# Mutating a minibinder against a Desulfitobacterium cofactor biosynthesis domain protein

The starting design was a 93-residue helical minibinder, set against a dinitrogenase iron-molybdenum cofactor biosynthesis domain-containing protein from Desulfitobacterium. All structures and binding effects here were predicted, and none were measured.

Target: MLAAFASKDGKFVSQHFGHSPCFYIVEINEESYAWTFAERRENSPPCRFGEHDDQTFADSISLLSDCQVLFVVKVGSYAKAVLQRHNVQVLEMTGFIEDILAGYISYLKKQKERRAHHKH

Starting binder: GYEVRPDSLQDLIRQVEALPEDDLIYLYGYFMILEALKEMKARGEFDDNAEYTFEIEVTEPEREVLENMLKGMSTERFREIAAPLLEQLRELQ

Co-folded model of the target and the binder:
């Protein structure tokens, strides 16, 4: 699975979705939960000081369409709804990417454990 | 959800400076407030002496991930997360 991080430096999540100059992509192995840095994706931020460009916005959404989750400090309700429609989970938080990954992997393990106890 | 109601930008800065090191959910809330303030300032709608009210929503997945991050987090690591927040709030002054 792919996880995207709104970060300027590839270390810390500090960016609003509409203002992020790039996204850092991490691949998480769903069996071993090992992760690797995959790439940095450059972005043309869709928002500029009270302005909004619909085409730039659509490009930013498309940039993340293969990701399962986005970590970002903040995202507007419209952007969040569109991302979720494209099956991108949006988790608003901040912190070091390595800390977030450890916390998220623990969350994934717990969710897998919950599903294993449901005989559906 | 919870509410944050600073009397001014300076009061907001003081709240973050006084935040207990085990309060990552509130630290996250202050980052969301920072982004809101940046947007307000960009529109010419920000007054650093005005009183504002911010409502912060934290979803269950976000809470679980944040709580997992806090386990084993040192005081020093928490402060490393808080430092960029304080720096940016002070730049709005």
């Amino acid at each position: 699975m792919l996880a995207a991080f709104a970060s300027k430096d590839g270390k810390f999540v500090s960016q609003h979705f509409g203002h992020s100059p790039c996204f850092y992509i991490v691949e998480i192995n769903e069996e071993s939960y090992a992760w690797t840095f995959a790439e940095r994706r450059e972005n043309s931020p869709p928002c500029r000081f009270g302005e909004h460009d619909d085409q730039t916005f659509a490009d930013s959404i498309s940039l993340l369409s293969d990701c399962q989750v986005l970590f970002v400090v903040k995202v507007g309700s419209y952007a969040k709804a569109v991302l979720q429609r494209h099956n991108v989970q949006v988790l608003e938080m901040t912190g070091f990417i390595e800390d977030i990954l450890a916390g998220y992997i623990s969350y994934l393990k717990k969710q897998k454990e919950r599903r294993a106890h449901h005989k559906h | 959800g919870y509410e944050v109601r600073p009397d001014s930008l300076q009061d907001l800065i003081r709240q973050v400076e006084a935040l207990p090191e085990d309060d990552l959910i509130y630290l996250y809330g202050y980052f969301m407030i920072l982004e809101a303030l940046k947007e307000m300032k960009a529109r010419g709608e920000f007054d650093d002496n005005a009183e504002y009210t911010f409502e912060i929503e934290v979803t269950e997945p976000e809470r679980e991930v944040l709580e997992n991050m806090l386990k084993g987090m040192s005081t020093e690591r928490f402060r490393e997360i808080a430092a960029p927040l304080l720096e940016q709030l002070r730049e709005l002054q």

Binder helix 2 crossed several target loops and the strand ending at E92. Helix 3 lay along the target's M93 and its helix carrying G103 and Y107, while helix 4 covered the target's F12 and F96. This design served as the first running best.

## E64W

Binder E64, in helix 3, leaned on target Y107 and formed a salt bridge with R114. Seemingly, the E64W mutant's predicted affinity was lower than that of the running best.

Tryptophan hydrogen-bonded to target S106 and touched Y107 and K110. That probably did not make up for losing the charge pair and several neighboring helix 3 contacts.

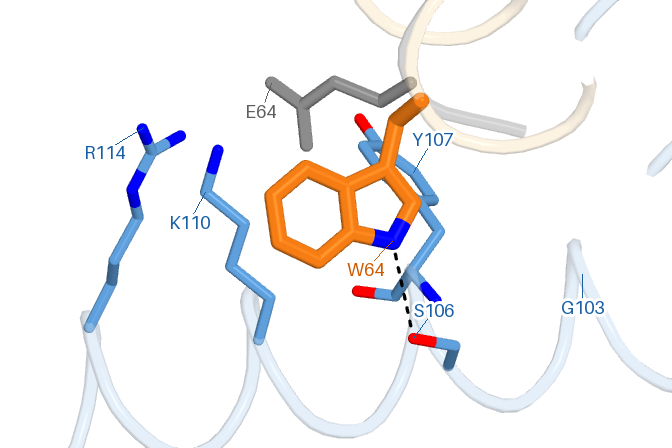
E64W near target S106, Y107, K110 and R114, with the old side chain gray, the new one orange and target residues blue. Each close-up shows one of several predicted models, with close polar atoms joined by dashes; some don't hold up in repeat predictions, and the text doesn't count them.

## N68L

Binder N68, a turn further along, touched target S106 and hydrogen-bonded to the G103 backbone. The thing to know about N68L is that it left the modelled interaction about where it was.

Leucine gave up the bond but reached target Y107 and K110, plausibly an even trade. Like every neutral mutation here, it was not kept.

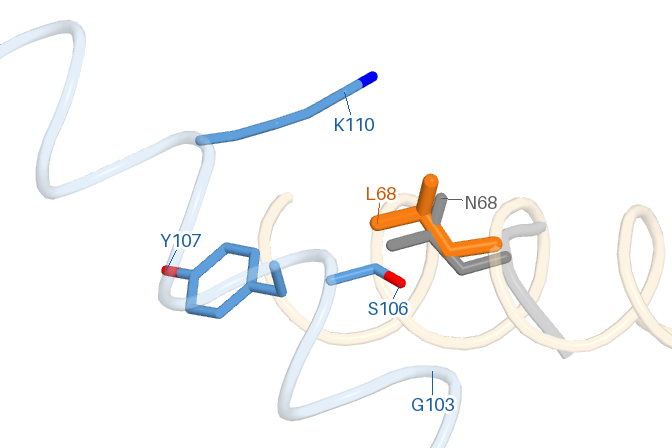
N68L beside target G103, S106, Y107 and K110.

## E62L

Binder E62, in helix 3, lay along target L91, E92 and M93, hydrogen-bonding to the E92 backbone while close to that residue's negative charge. Against the target, the E62L form was predicted to perform on a par with the running best.

Leucine touched only target M93. Relief of charge repulsion may have offset the lost contacts.

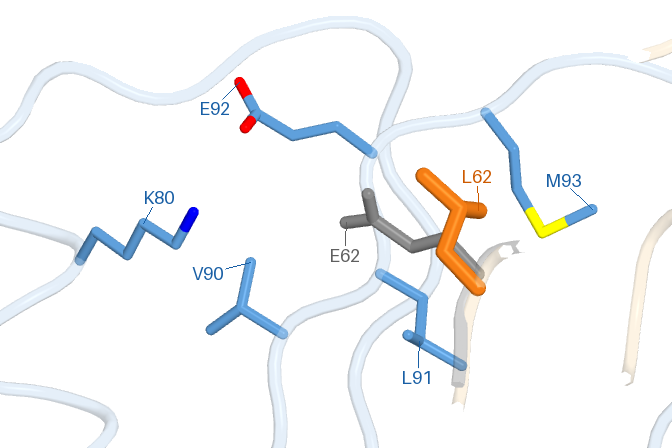
E62L with target L91, E92 and M93.

## A42Y

Binder A42, in helix 2, rested against target F49. A42Y seemed not to matter for computed binding.

Tyrosine found no lasting partner on the target, suggesting that this position contributed little.

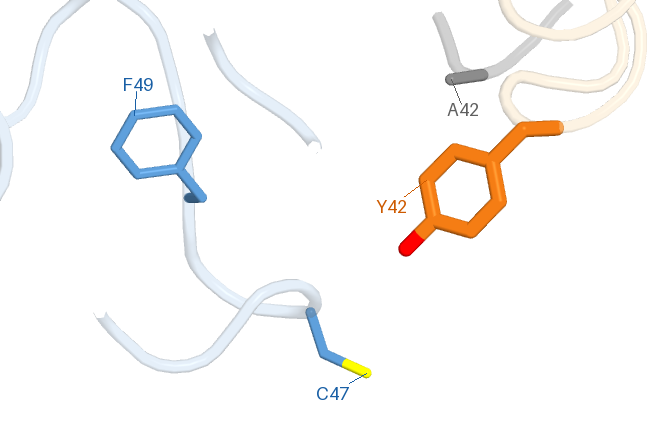
A42Y near target C47 and F49.

## N68A

This mutation removed the binder amide that bonded to the target G103 backbone. The short version for N68A: likely no change in predicted binding.

Alanine touched only target G103. Together with the leucine result, this suggested that the hydrogen bond was dispensable.

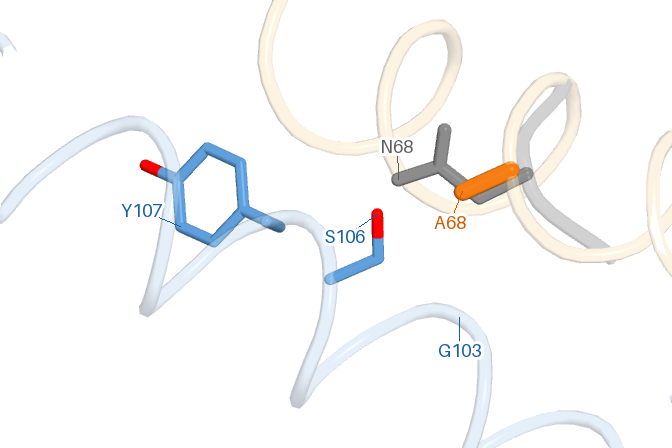
N68A beside target G103, S106 and Y107.

## M32Q

Binder M32, in helix 2, only grazed target V73, K74 and E92. With M32Q in the binder, the predicted binding verdict was an improvement, and this mutant became the running best.

Glutamine hydrogen-bonded to the target V73 backbone. It has about the reach of methionine, but its amide probably suited the loop's polar backbone better.

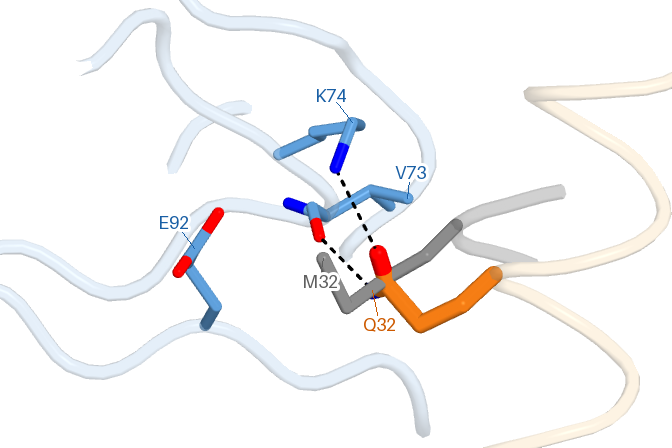
M32Q among target V73, K74 and E92.

## E35R

Binder E35, also in helix 2, sat against target V73. The E35R mutant's computed affinity appeared lower than that of the running best.

Arginine met target H16 and K74 instead. Bringing a positive charge up to a lysine may have been the cost.

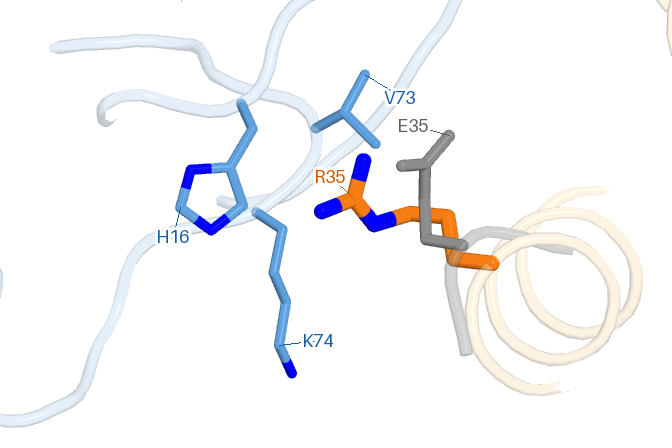
E35R with target H16, V73 and K74.

## E62M

Binder E62 still lay along target L91 to M93, bonded to the E92 backbone. The main point about E62M is that it weakened the predicted interaction.

Methionine stayed against target L91 and E92 but lost M93 and the hydrogen bond. Leucine had lost that bond without penalty, so the bond alone did not explain the result.

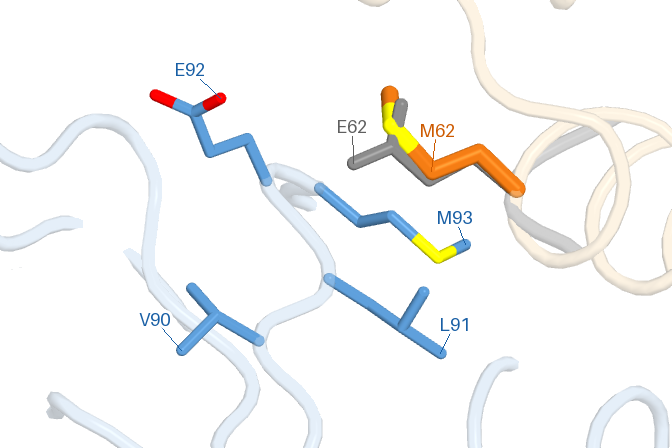
E62M alongside target V90, L91, E92 and M93.

## E62I

Here a branched side chain replaced the same strand-bound glutamate. In the predictions, the E62I form performed about as well as the running best.

Isoleucine merely brushed target L91 and E92, and helix 3 lost contacts elsewhere. The contacts did not explain why it was tolerated when methionine was not.

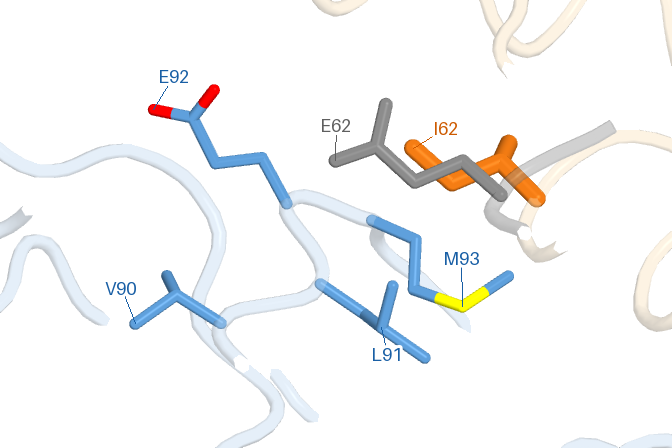
E62I near target V90, L91, E92 and M93.

## P61L

Binder P61, early in helix 3, touched target Y107. P61L appeared to make no real difference to modelled binding.

Leucine added target Q89 and L91, while binder V65 exchanged target Y107 for L91. The packing may have been rearranged more than improved.

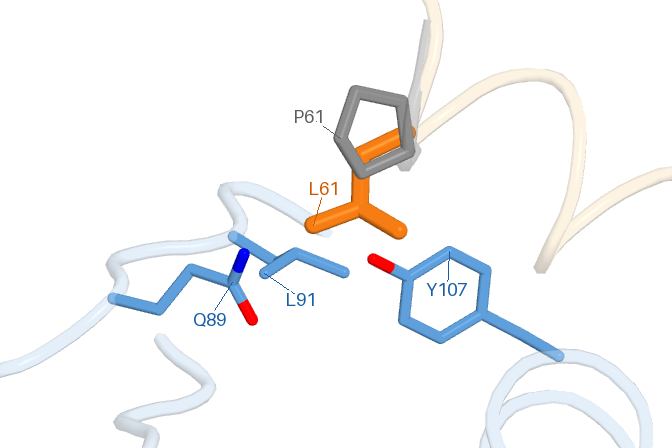
P61L with target Q89, L91 and Y107.

## M69Y

Binder M69, in helix 3, nestled against target D99 and I100. In short, M69Y was expected to bind worse.

Tyrosine kept both partners and added a hydrogen bond to the target T94 backbone, so the contacts gave no clear cause. Perhaps the rigid ring fitted less comfortably than flexible methionine.

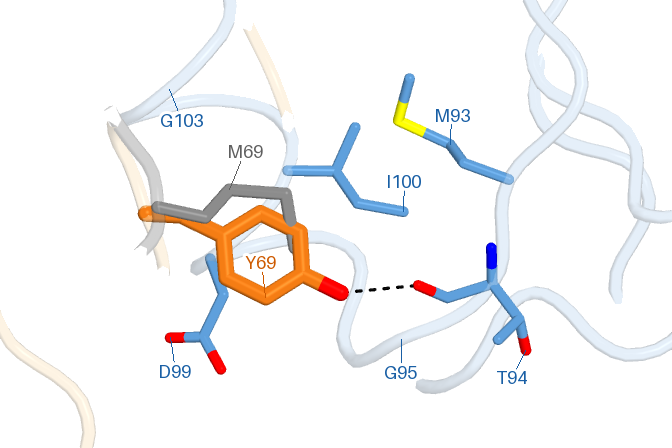
M69Y among target T94, D99 and I100.

## P84I

Binder P84, in helix 4, had touched target F12 at the start but had no consistent contact in the running best. The computed verdict on P84I was improved binding, and it was carried forward with M32Q.

Isoleucine settled against target F12. A larger hydrophobic side chain likely covered that ring better, and removing a proline may also have steadied the helix.

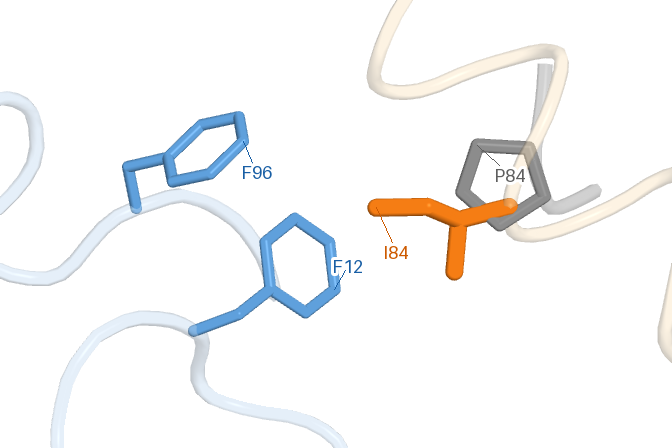
P84I beside target F12 and F96.

## M73N

Binder M73, in the loop between helices 3 and 4, made only glancing contact with target D99. Compared with the running best, the M73N mutant's predicted affinity came out lower.

Asparagine had no stable target contact, and binder N68 lost its bond to target G103. Since that bond had seemed dispensable, a likelier explanation is that methionine helped hold the binder's helices in position.

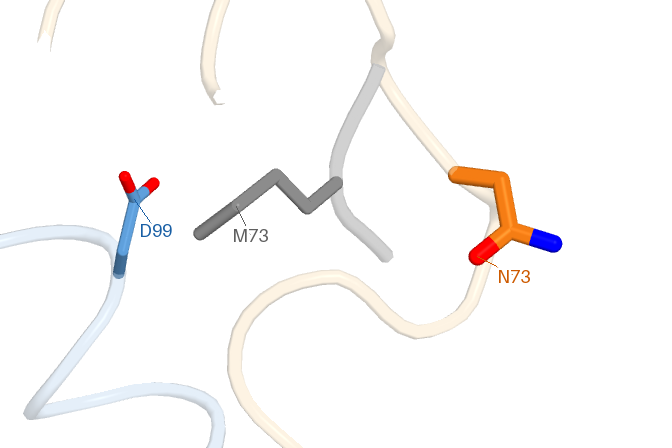
M73N near target D99.

## N68A with M32Q and P84I

In the running best, binder N68 still touched target S106 and bonded to the G103 backbone. On this background too, N68A left the modelled interaction essentially alone.

Alanine again touched only target G103. Binder E39 gained a hydrogen bond to target H16, and binder Y28 shifted from target M93 to G95, with no evident net effect.

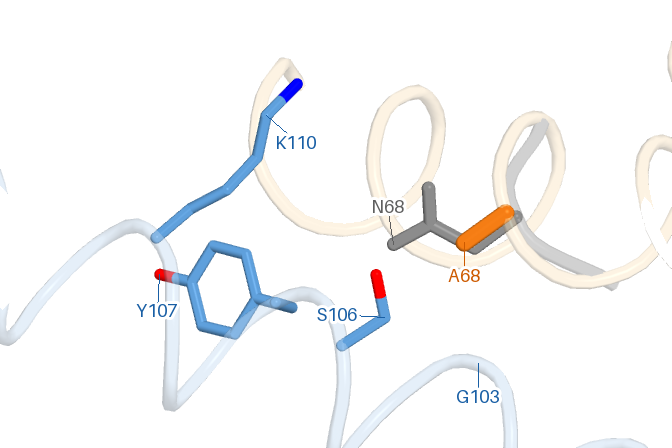
N68A with target G103, S106, Y107 and K110.

## R77S

Binder R77, in helix 4, lay against target F96 and formed a salt bridge with D99. The R77S form was predicted to perform worse than the running best.

Serine held neither partner, presumably being too short for the ring and lacking a charge for the aspartate.

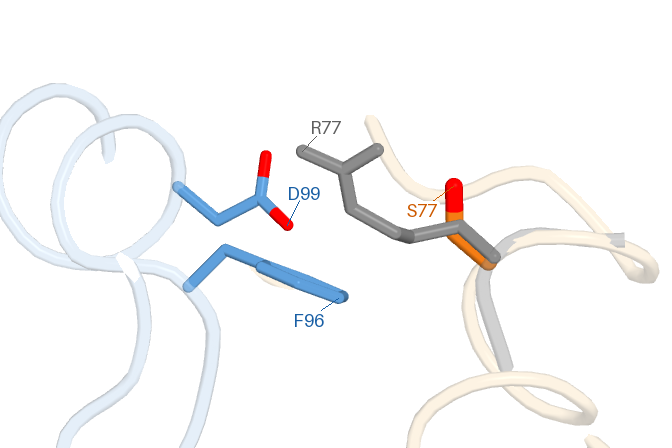
R77S beside target F96 and D99.

## Y28R

Binder Y28, in helix 2, rested on target M93 in the running best. Y28R seemed to help predicted binding, and it joined M32Q and P84I.

Arginine kept target M93 and engaged E92 through both a salt bridge and a backbone hydrogen bond. Binder Q32 also gained a hydrogen bond to target E92 and contact with V73. The long, positive side chain probably completed a polar network around that glutamate.

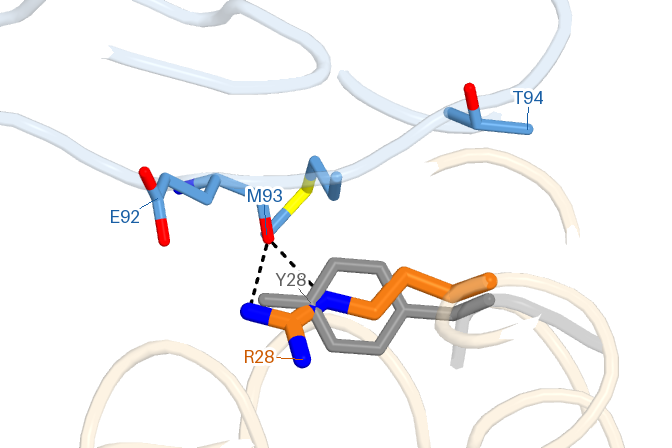
Y28R with target E92, M93 and T94.

## E80Q

Binder E80, in helix 4, touched target F96. The short version for E80Q: likely no change in computed binding.

Glutamine made the same contact, which suggested that the charge mattered little here.

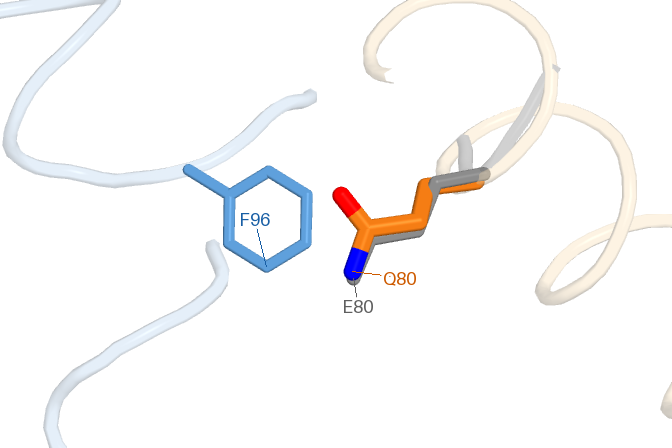
E80Q next to target F96.

## The final design

The overall best carried Y28R, M32Q and P84I. Its predicted binding was far better than the starting design's, and its interface was modelled with confidence.

Final binder: GYEVRPDSLQDLIRQVEALPEDDLIYLRGYFQILEALKEMKARGEFDDNAEYTFEIEVTEPEREVLENMLKGMSTERFREIAAILLEQLRELQ

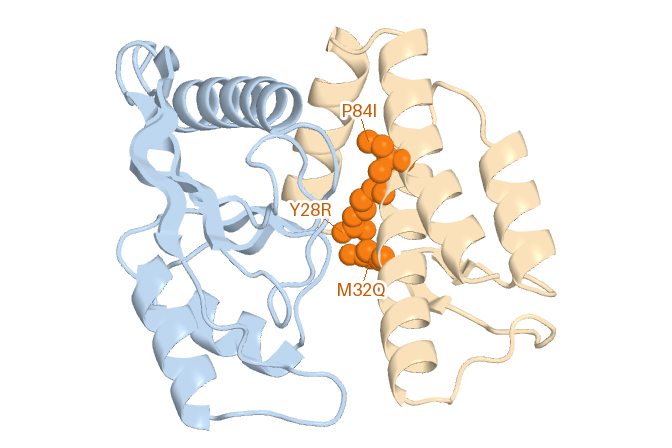
The whole final complex, with the target pale blue, the binder pale orange and side chains that differ from the start as orange spheres.

## What this target wants from a binder

On binder helix 2, the predictions favored polar partners for the target's E92 and V73 backbone: arginine at 28 and glutamine at 32. On helix 4, they favored hydrophobic isoleucine at 84 against target F12. They also favored keeping two salt bridges, binder E64 to target R114 and binder R77 to target D99, along with the binder's methionines at 69 and 73.

Binder F31, V65, L66 and I81 supplied further hydrophobic contact, though none was mutated. Binder positions 42, 61, 68 and 80 tolerated what was tried without gain, and 62 accepted leucine or isoleucine.

In the binder, the predictions argued against arginine at 35 near target K74, methionine at 62, tryptophan at 64, tyrosine at 69, asparagine at 73 and serine at 77. Extra contacts alone did not reliably help, and the predicted gains came where a side chain's chemistry matched a specific target group.